Q: What are the starting sequences?

A: The target, a DUF35 domain-containing protein from Candidatus Thorarchaeota, is: MPGQTITSSKCNRCKRVIVPPRETCPYCGKSAGLMETLELPPRGVIQSHTTLRMPPEGFKAPLSMALVELEQGALILCLGSEQSSLPINIGDTVDIELDSQERFCFRVVS

The binder, an antibody Fv, starts as: VH: QVQLVESGGGLVKPGGSLRLSCAASGFPFDIFAMTWIRQAPGQGLEWVSYINLDGSAAYYADSVKGRFTISRDNAKNSLFLQMNSLRVEDTAVYYCARLGFFGDKAVWGQGTTVTVSS VL: DIQMTQSPSSLSASVGDRVTITCRASQSISDYLNWYQQKPGKAPKLLIYAASSLQSGVPSRFSGSGSGTDFTLTISSLQPEDFATYYCQQDLGRYLYTFGQGTRLEIK

Co-folded model of the target and the binder:
């Protein structure tokens, strides 16, 4: 695997893992105590997906998007890679990369 | 403490039905996909079913398709397996599992025993 | 579907021995391979994930290697508590989950 990782925070109270990293748990607030920094592998499993047929300016239609579960239950929203021709299904394993604008993109593992 | 506890196993005749339950605690259940894994006496582990975090997608092993239904109730931190048209070969210990995706995410219950016999 | 084949099916060894168990996938699964240990009457316990990463709390005498189709679990110096059945398992999502048939490790 490449050495690229995704930096996250884990709440010591609720055990949720948050991307991007945060100083305060968005679920527990300041009562949570400390947030532990974790580096997660750039891989995940598609938990839901949708296709935007009229995406925002700067994107070609159609735009695929997916909610991807990373290691330890972290969830991120990723853009579909336009270079992938594979169907997108819930439960698919994906690799995560950054595009030229530093946005998370997924590609289904063949 | 992260924990999964199965219940609902028992003795049932072929053609009968049984509903297994799995109670989850100690982790945010609603953000994890869940699975059922079974093990027949003296045999290896066999994946049975998968359900994604909100229950919008479910998958089954070929041996159980059309007979078993996985479901979840995230408000109650519960996973279920409805087993219909049971066969002798369904006899196994059934494990509720959060296999997750890589790493220290694998959590298994203790198992519940299903015996299908005349 | 992806079939996982373990070798050997059973193995006798002595405390202190170096033990190697292999697993072969019917097609490439990259490093989406886990190793489990199971003792009688108990649920499986994860040892190795992502082919070579050691699970927290697992002794360092356990190690995993391989990528693609051929994978190895090694126990560098066998201890009495290591006598168990070992399973490999692929978790490449679109192929869901497949376990190897198991390798039973017995005391000689």
């Amino acid at each position: 695997m490449p050495g690229q990782t995704i930096t996250s925070s884990k709440c010591n109270r609720c055990k949720r893992v948050i991307v991007p990293p945060r100083e305060t748990c968005p679920y527990c607030g300041k009562s949570a105590g400390l947030m532990e920094t974790l580096e997660l592998p750039p891989r995940g499993v598609i938990q839901s997906h949708t296709t935007l047929r009229m995406p925002p300016e700067g994107f070609k239609a159609p735009l695929s998007m997916a909610l991807v579960e990373l290691e330890q239950g972290a969830l991120i929203l990723c853009l579909g890679s336009e270079q992938s021709s594979l169907p997108i299904n819930i439960g698919d394993t994906v690799d995560i990369e950054l595009d030229s604008q530093e946005r998370f993109c997924f590609r289904v593992v063949s | 403490q992260v924990q999964l506890v199965e219940s609902g196993g028992g003795l049932v005749k072929p053609g009968g039905s049984l509903r297994l339950s799995c109670a989850a605690s100690g982790f945010p259940f609603d953000i994890f996909a869940m699975t059922w894994i079974r093990q027949a006496p003296g045999q290896g582990l066999e994946w049975v079913s998968y359900i994604n975090l909100d229950g919008s997608a479910a998958y089954y092993a070929d041996s159980v398709k059309g007979r078993f239904t996985i479901s979840r109730d995230n408000a109650k931190n519960s996973l279920f397996l409805q087993m219909n048209s049971l066969r002798v070969e369904d006899t196994a210990v059934y494990y509720c599992a959060r296999l997750g995706f890589f790493g220290d995410k694998a959590v298994w219950g203790q198992g519940t025993t299903v015996t299908v016999s005349s | 579907d992806i079939q996982m084949t373990q070798s050997p099916s059973s193995l006798s060894a002595s405390v202190g021995d170096r033990v190697t168990i292999t697993c072969r996938a019917s097609q490439s699964i990259s490093d989406y391979l886990n190793w489990y240990q199971q003792k009688p009457g108990k649920a499986p316990k994860l040892l190795i994930y992502a082919a070579s990463s050691l699970q927290s709390g697992v002794p360092s005498r356990f190690s995993g290697s391989g990528s693609g189709t051929d994978f190895t679990l090694t126990i560098s110096s066998l201890q009495p508590e290591d006598f168990a059945t070992y399973y490999c398992q692929q978790d490449l999502g679109r192929y869901l989950y497949t376990f190897g048939q198991g390798t039973r490790l017995e005391i000689k």

Q: Where does it sit?

A: Its heavy-chain loops cover target R16, Q47, E71 to L75 and I90, while its light-chain loops lie against T93 and V109. Both reach R43. Binder residues carry H: or L: for heavy or light, target residues have no prefix, and numbering is sequential along each chain. All structures and binding changes here are computational predictions, not observations.

Q: What do H:L53H in CDR-H2 and H:F102Y in CDR-H3 do together?

A: The variant ranks worse than the starting design, which remains the baseline. H:L53 lies against Q47 and L75, and H:F102 against R43 and E71. Both replacements add polarity, but with no reliable pose their effects cannot be traced.

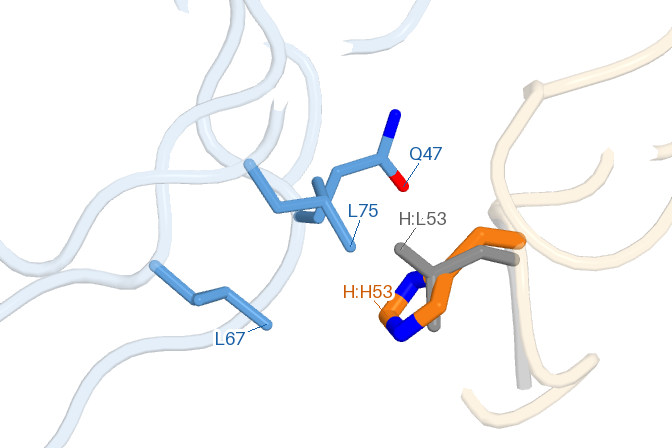
H:L53H near Q47, L67 and L75, with the old side chain gray, the new one orange and target residues blue. Dashes in these pictures mark polar contacts in a single prediction; the text goes by what most predictions agree on, which may be fewer bonds.

Q: And L:R94G in CDR-L3?

A: It is predicted to impair binding severely. The arginine rests against S110, and the variant's placement is uncertain. Glycine removes the side chain and may also loosen the loop.

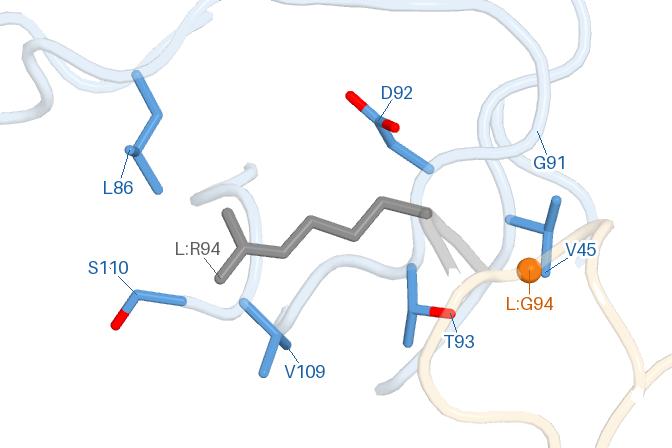
L:R94G laid onto the earlier pose, near D92, T93, V109 and S110.

Q: What about H:Y50W with H:L53I, both in CDR-H2?

A: This pair ranks better and becomes the baseline. Tyrosine only grazes V45, Q47 and G91, whereas the larger tryptophan settles against I90 and G91. Isoleucine keeps leucine's backbone hydrogen bond to Q47 and its packing on Q47 and L75. This variant alone cannot divide the credit.

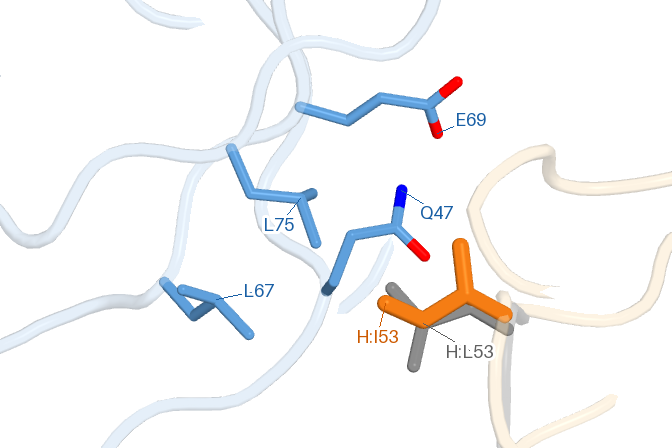
H:L53I near Q47, L67, E69 and L75.

Q: How does L:D91T in CDR-L3 fare?

A: It is predicted to improve binding and joins the baseline. Aspartate hardly reaches T93, but threonine hydrogen-bonds to it through its backbone. Elsewhere, H:D104 gains hydrogen bonds to E71 and Q72, and L:Y32 gains one to D95. Removing a charge may let the loops seat more closely.

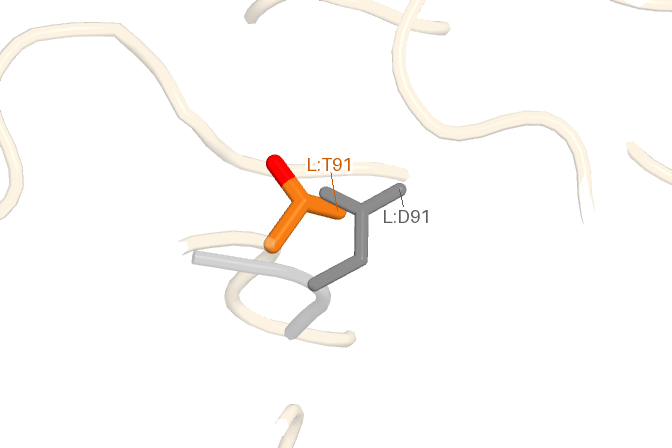
L:D91T, with no target residue close enough to be drawn.

Q: What happens with H:D30E in CDR-H1 and L:Y97H in CDR-L3?

A: Together they are computed to be unfavorable. Glutamate preserves the salt bridge to R16, while histidine gives up tyrosine's faint contact with V45 and G91. H:D104 loses its bonds to E71 and Q72, and L:R94 loses one to the P87 backbone. Either replacement could be responsible.

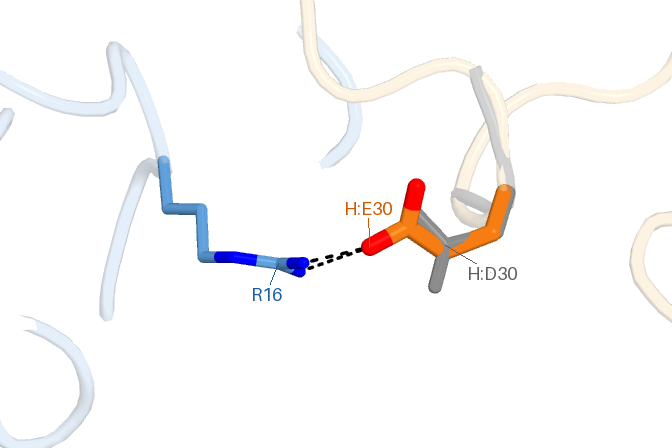
H:D30E beside R16.

Q: Suppose H:W50Y restores the original tyrosine?

A: The reversal ranks worse, so tryptophan stays. Tyrosine touches G91 but loses I90, and H:D104 no longer packs against E71. This isolates position 50 and suggests that the broader ring helps by covering the hydrophobic I90.

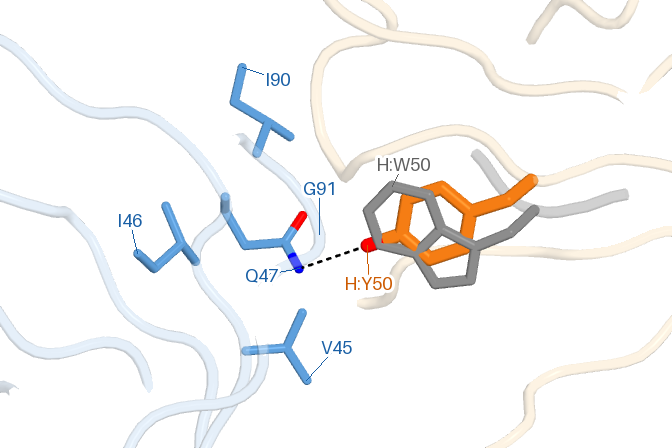
H:W50Y near V45, Q47, I90 and G91.

Q: What does H:D104S do in CDR-H3?

A: It is predicted to be harmless but no improvement, so the baseline keeps aspartate. Serine retains the backbone bond to E71 and removes a negative charge near E69 and E71, but loses the packing on E71 and Q72 and the bond to Q72. Reduced repulsion may offset the lost contacts.

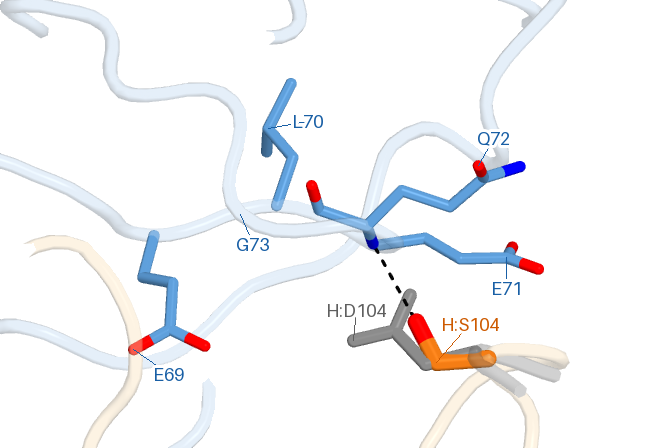
H:D104S near E69, E71 and Q72.

Q: And H:I31V with H:F32Y in CDR-H1?

A: The combination is predicted to be helpful, and both enter the baseline. Valine covers G73 and L75 as isoleucine does. Tyrosine keeps the packing on Q72 and G73 and adds hydrogen bonds to their backbone. Its hydroxyl is a plausible source of the gain, though neither replacement is tested alone.

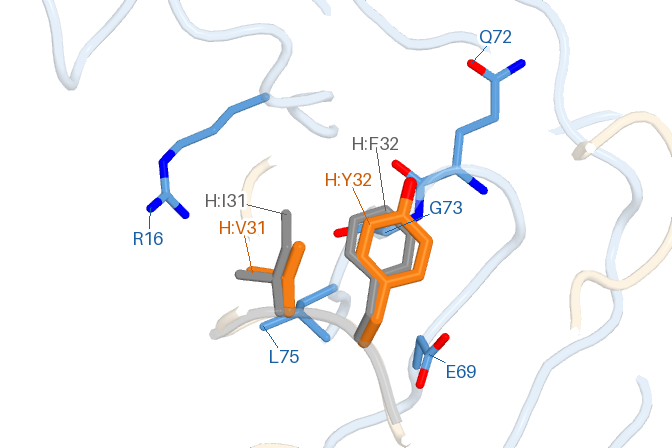
H:I31V and H:F32Y near Q72, G73 and L75.

Q: What comes of H:D30Y together with H:I53Y?

A: The variant ranks far worse. In the baseline these positions supply the R16 salt bridge and the fit against Q47 and L75. Lost charge or added bulk could matter, but the model finds no dependable pose to show which.

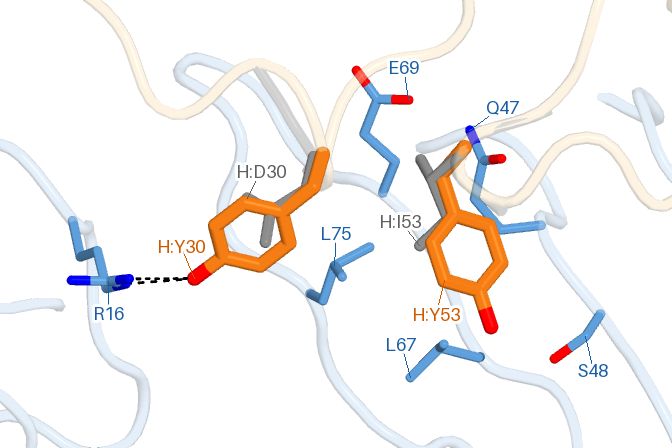
H:D30Y and H:I53Y near R16, Q47 and L75.

Q: How about H:F102L with L:L92E in CDR-L3?

A: They are predicted to impair binding. Leucine at H:102 still meets P41 and R43 but loses phenylalanine's packing and backbone bond with E71. Glutamate at L:92 merely brushes T93 and V109, where leucine fits closely, and L:Y32 loses V109 too. A charge probably suits that partly nonpolar patch poorly, though both replacements cost contacts.

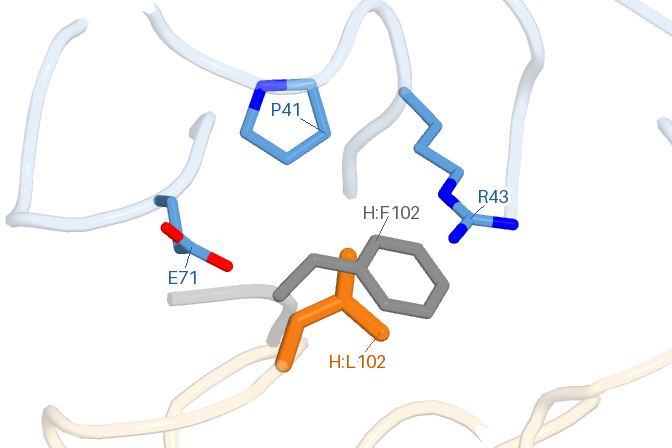
H:F102L near P41, R43 and E71.

Q: What of L:L92H with L:Y97I?

A: This pair is computed to be strongly unfavorable. It replaces the leucine on T93 and V109 and a tyrosine that just skims V45. No trustworthy pose emerges, so the cause stays open.

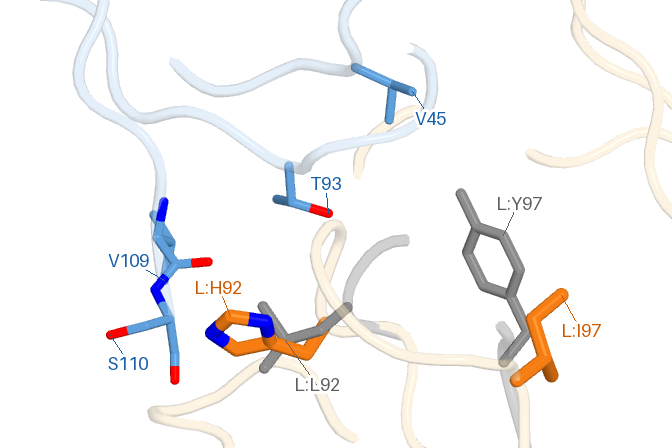
L:L92H and L:Y97I laid onto the earlier pose, near V45, T93 and V109.

Q: And H:D30N with L:G93S in CDR-L3?

A: The variant ranks worse. Asparagine reduces the R16 salt bridge to a hydrogen bond. Serine bonds to the G91 backbone in place of glycine's backbone bond to T93, and L:R94 loses both its P87 bond and a salt bridge to D92. Either change might account for the drop.

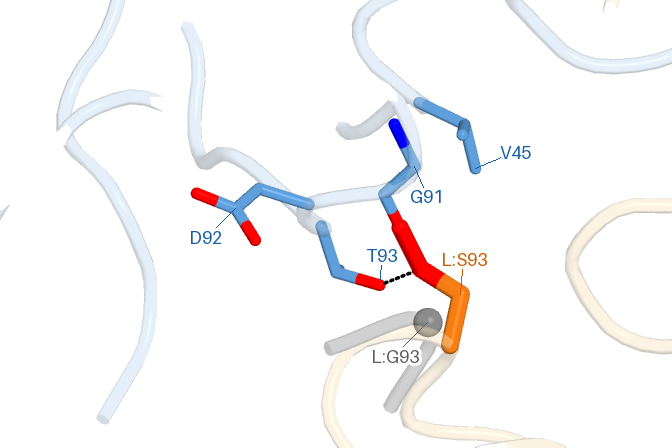
L:G93S near G91, D92 and T93.

Q: What do H:V31I and H:Y32V do?

A: The two are predicted to be harmful. Isoleucine keeps the contacts with G73 and L75, but valine at H:32 scarcely reaches E69 and G73, losing tyrosine's packing and hydrogen bonds at Q72 and G73. The missing ring and hydroxyl are the likelier cause.

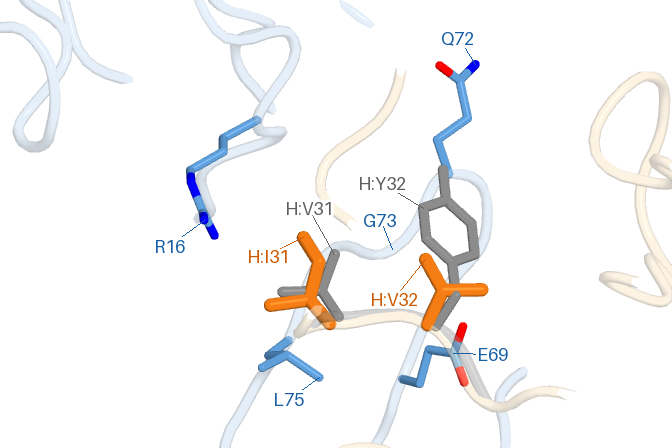
H:V31I and H:Y32V near E69, Q72, G73 and L75.

Q: What about L:G93V alone?

A: It ranks worse. Valine makes no lasting target contact, and the backbone bond to T93 passes to L:L92, which stops packing there. The L:Y32 bond to D95 and the H:Y59 packing on I90 also disappear. As with serine, a side chain here seems to disturb the loop's fit.

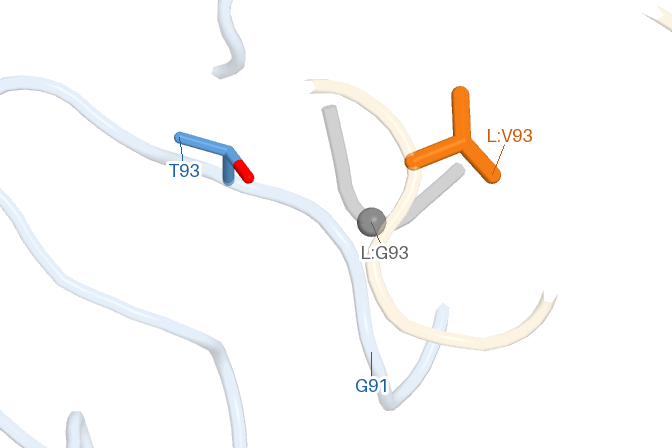
L:G93V near G91 and T93.

Q: And H:D30Y by itself?

A: It is computed to be very unfavorable. Tyrosine touches and hydrogen-bonds to R16 but cannot form the salt bridge, and L:R94 loses its P87 bond. The charge pairing probably matters. This replacement could also explain the earlier drop with H:I53Y, leaving that partner's effect unknown.

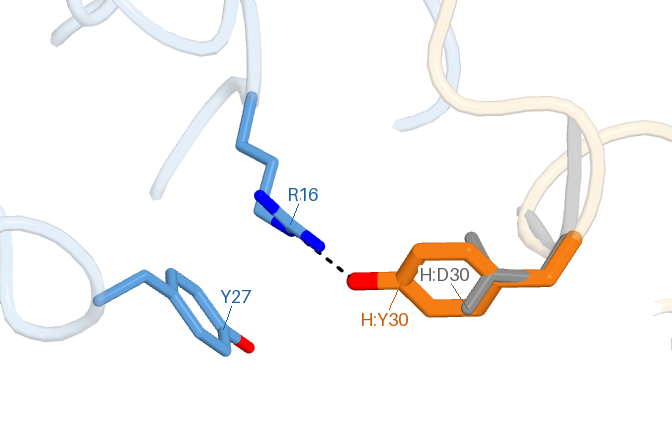
H:D30Y near R16 and Y27.

Q: Which design ranks best overall?

A: The one carrying H:I31V, H:F32Y, H:Y50W, H:L53I and L:D91T. It ranks far better than the start, with a confidently predicted interface.

Its sequence is: VH: QVQLVESGGGLVKPGGSLRLSCAASGFPFDVYAMTWIRQAPGQGLEWVSWINIDGSAAYYADSVKGRFTISRDNAKNSLFLQMNSLRVEDTAVYYCARLGFFGDKAVWGQGTTVTVSS VL: DIQMTQSPSSLSASVGDRVTITCRASQSISDYLNWYQQKPGKAPKLLIYAASSLQSGVPSRFSGSGSGTDFTLTISSLQPEDFATYYCQQTLGRYLYTFGQGTRLEIK

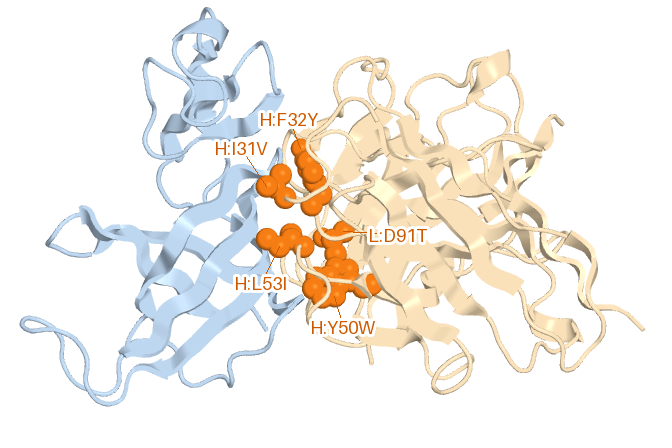
The final complex, with the target pale blue, the binder pale orange and side chains that differ from the start as orange spheres.

Q: What does this target want from a binder?

A: In the heavy chain, the predictions favor aspartate at H:30 opposite R16, tyrosine at H:32 bonding to the Q72 and G73 backbone, and tryptophan at H:50 over I90. The best design also has aliphatic residues at H:31 and H:53 beside L75, and phenylalanine at H:102 across P41, R43 and E71. H:104 accepts aspartate or serine.

In the light chain, they favor threonine over aspartate at L:91, glycine at L:93 for the backbone bond to T93, and arginine at L:94, which ends up paired with D92. Leucine at L:92 covers T93 and V109, and the unvaried L:D31 pairs with R43.

The clearest things to avoid are tyrosine at H:30, glycine at L:94 and valine at L:93. The predictions also lean against polar residues at L:92, a small one at H:32 and replacing L:Y97, though that evidence comes only from paired replacements.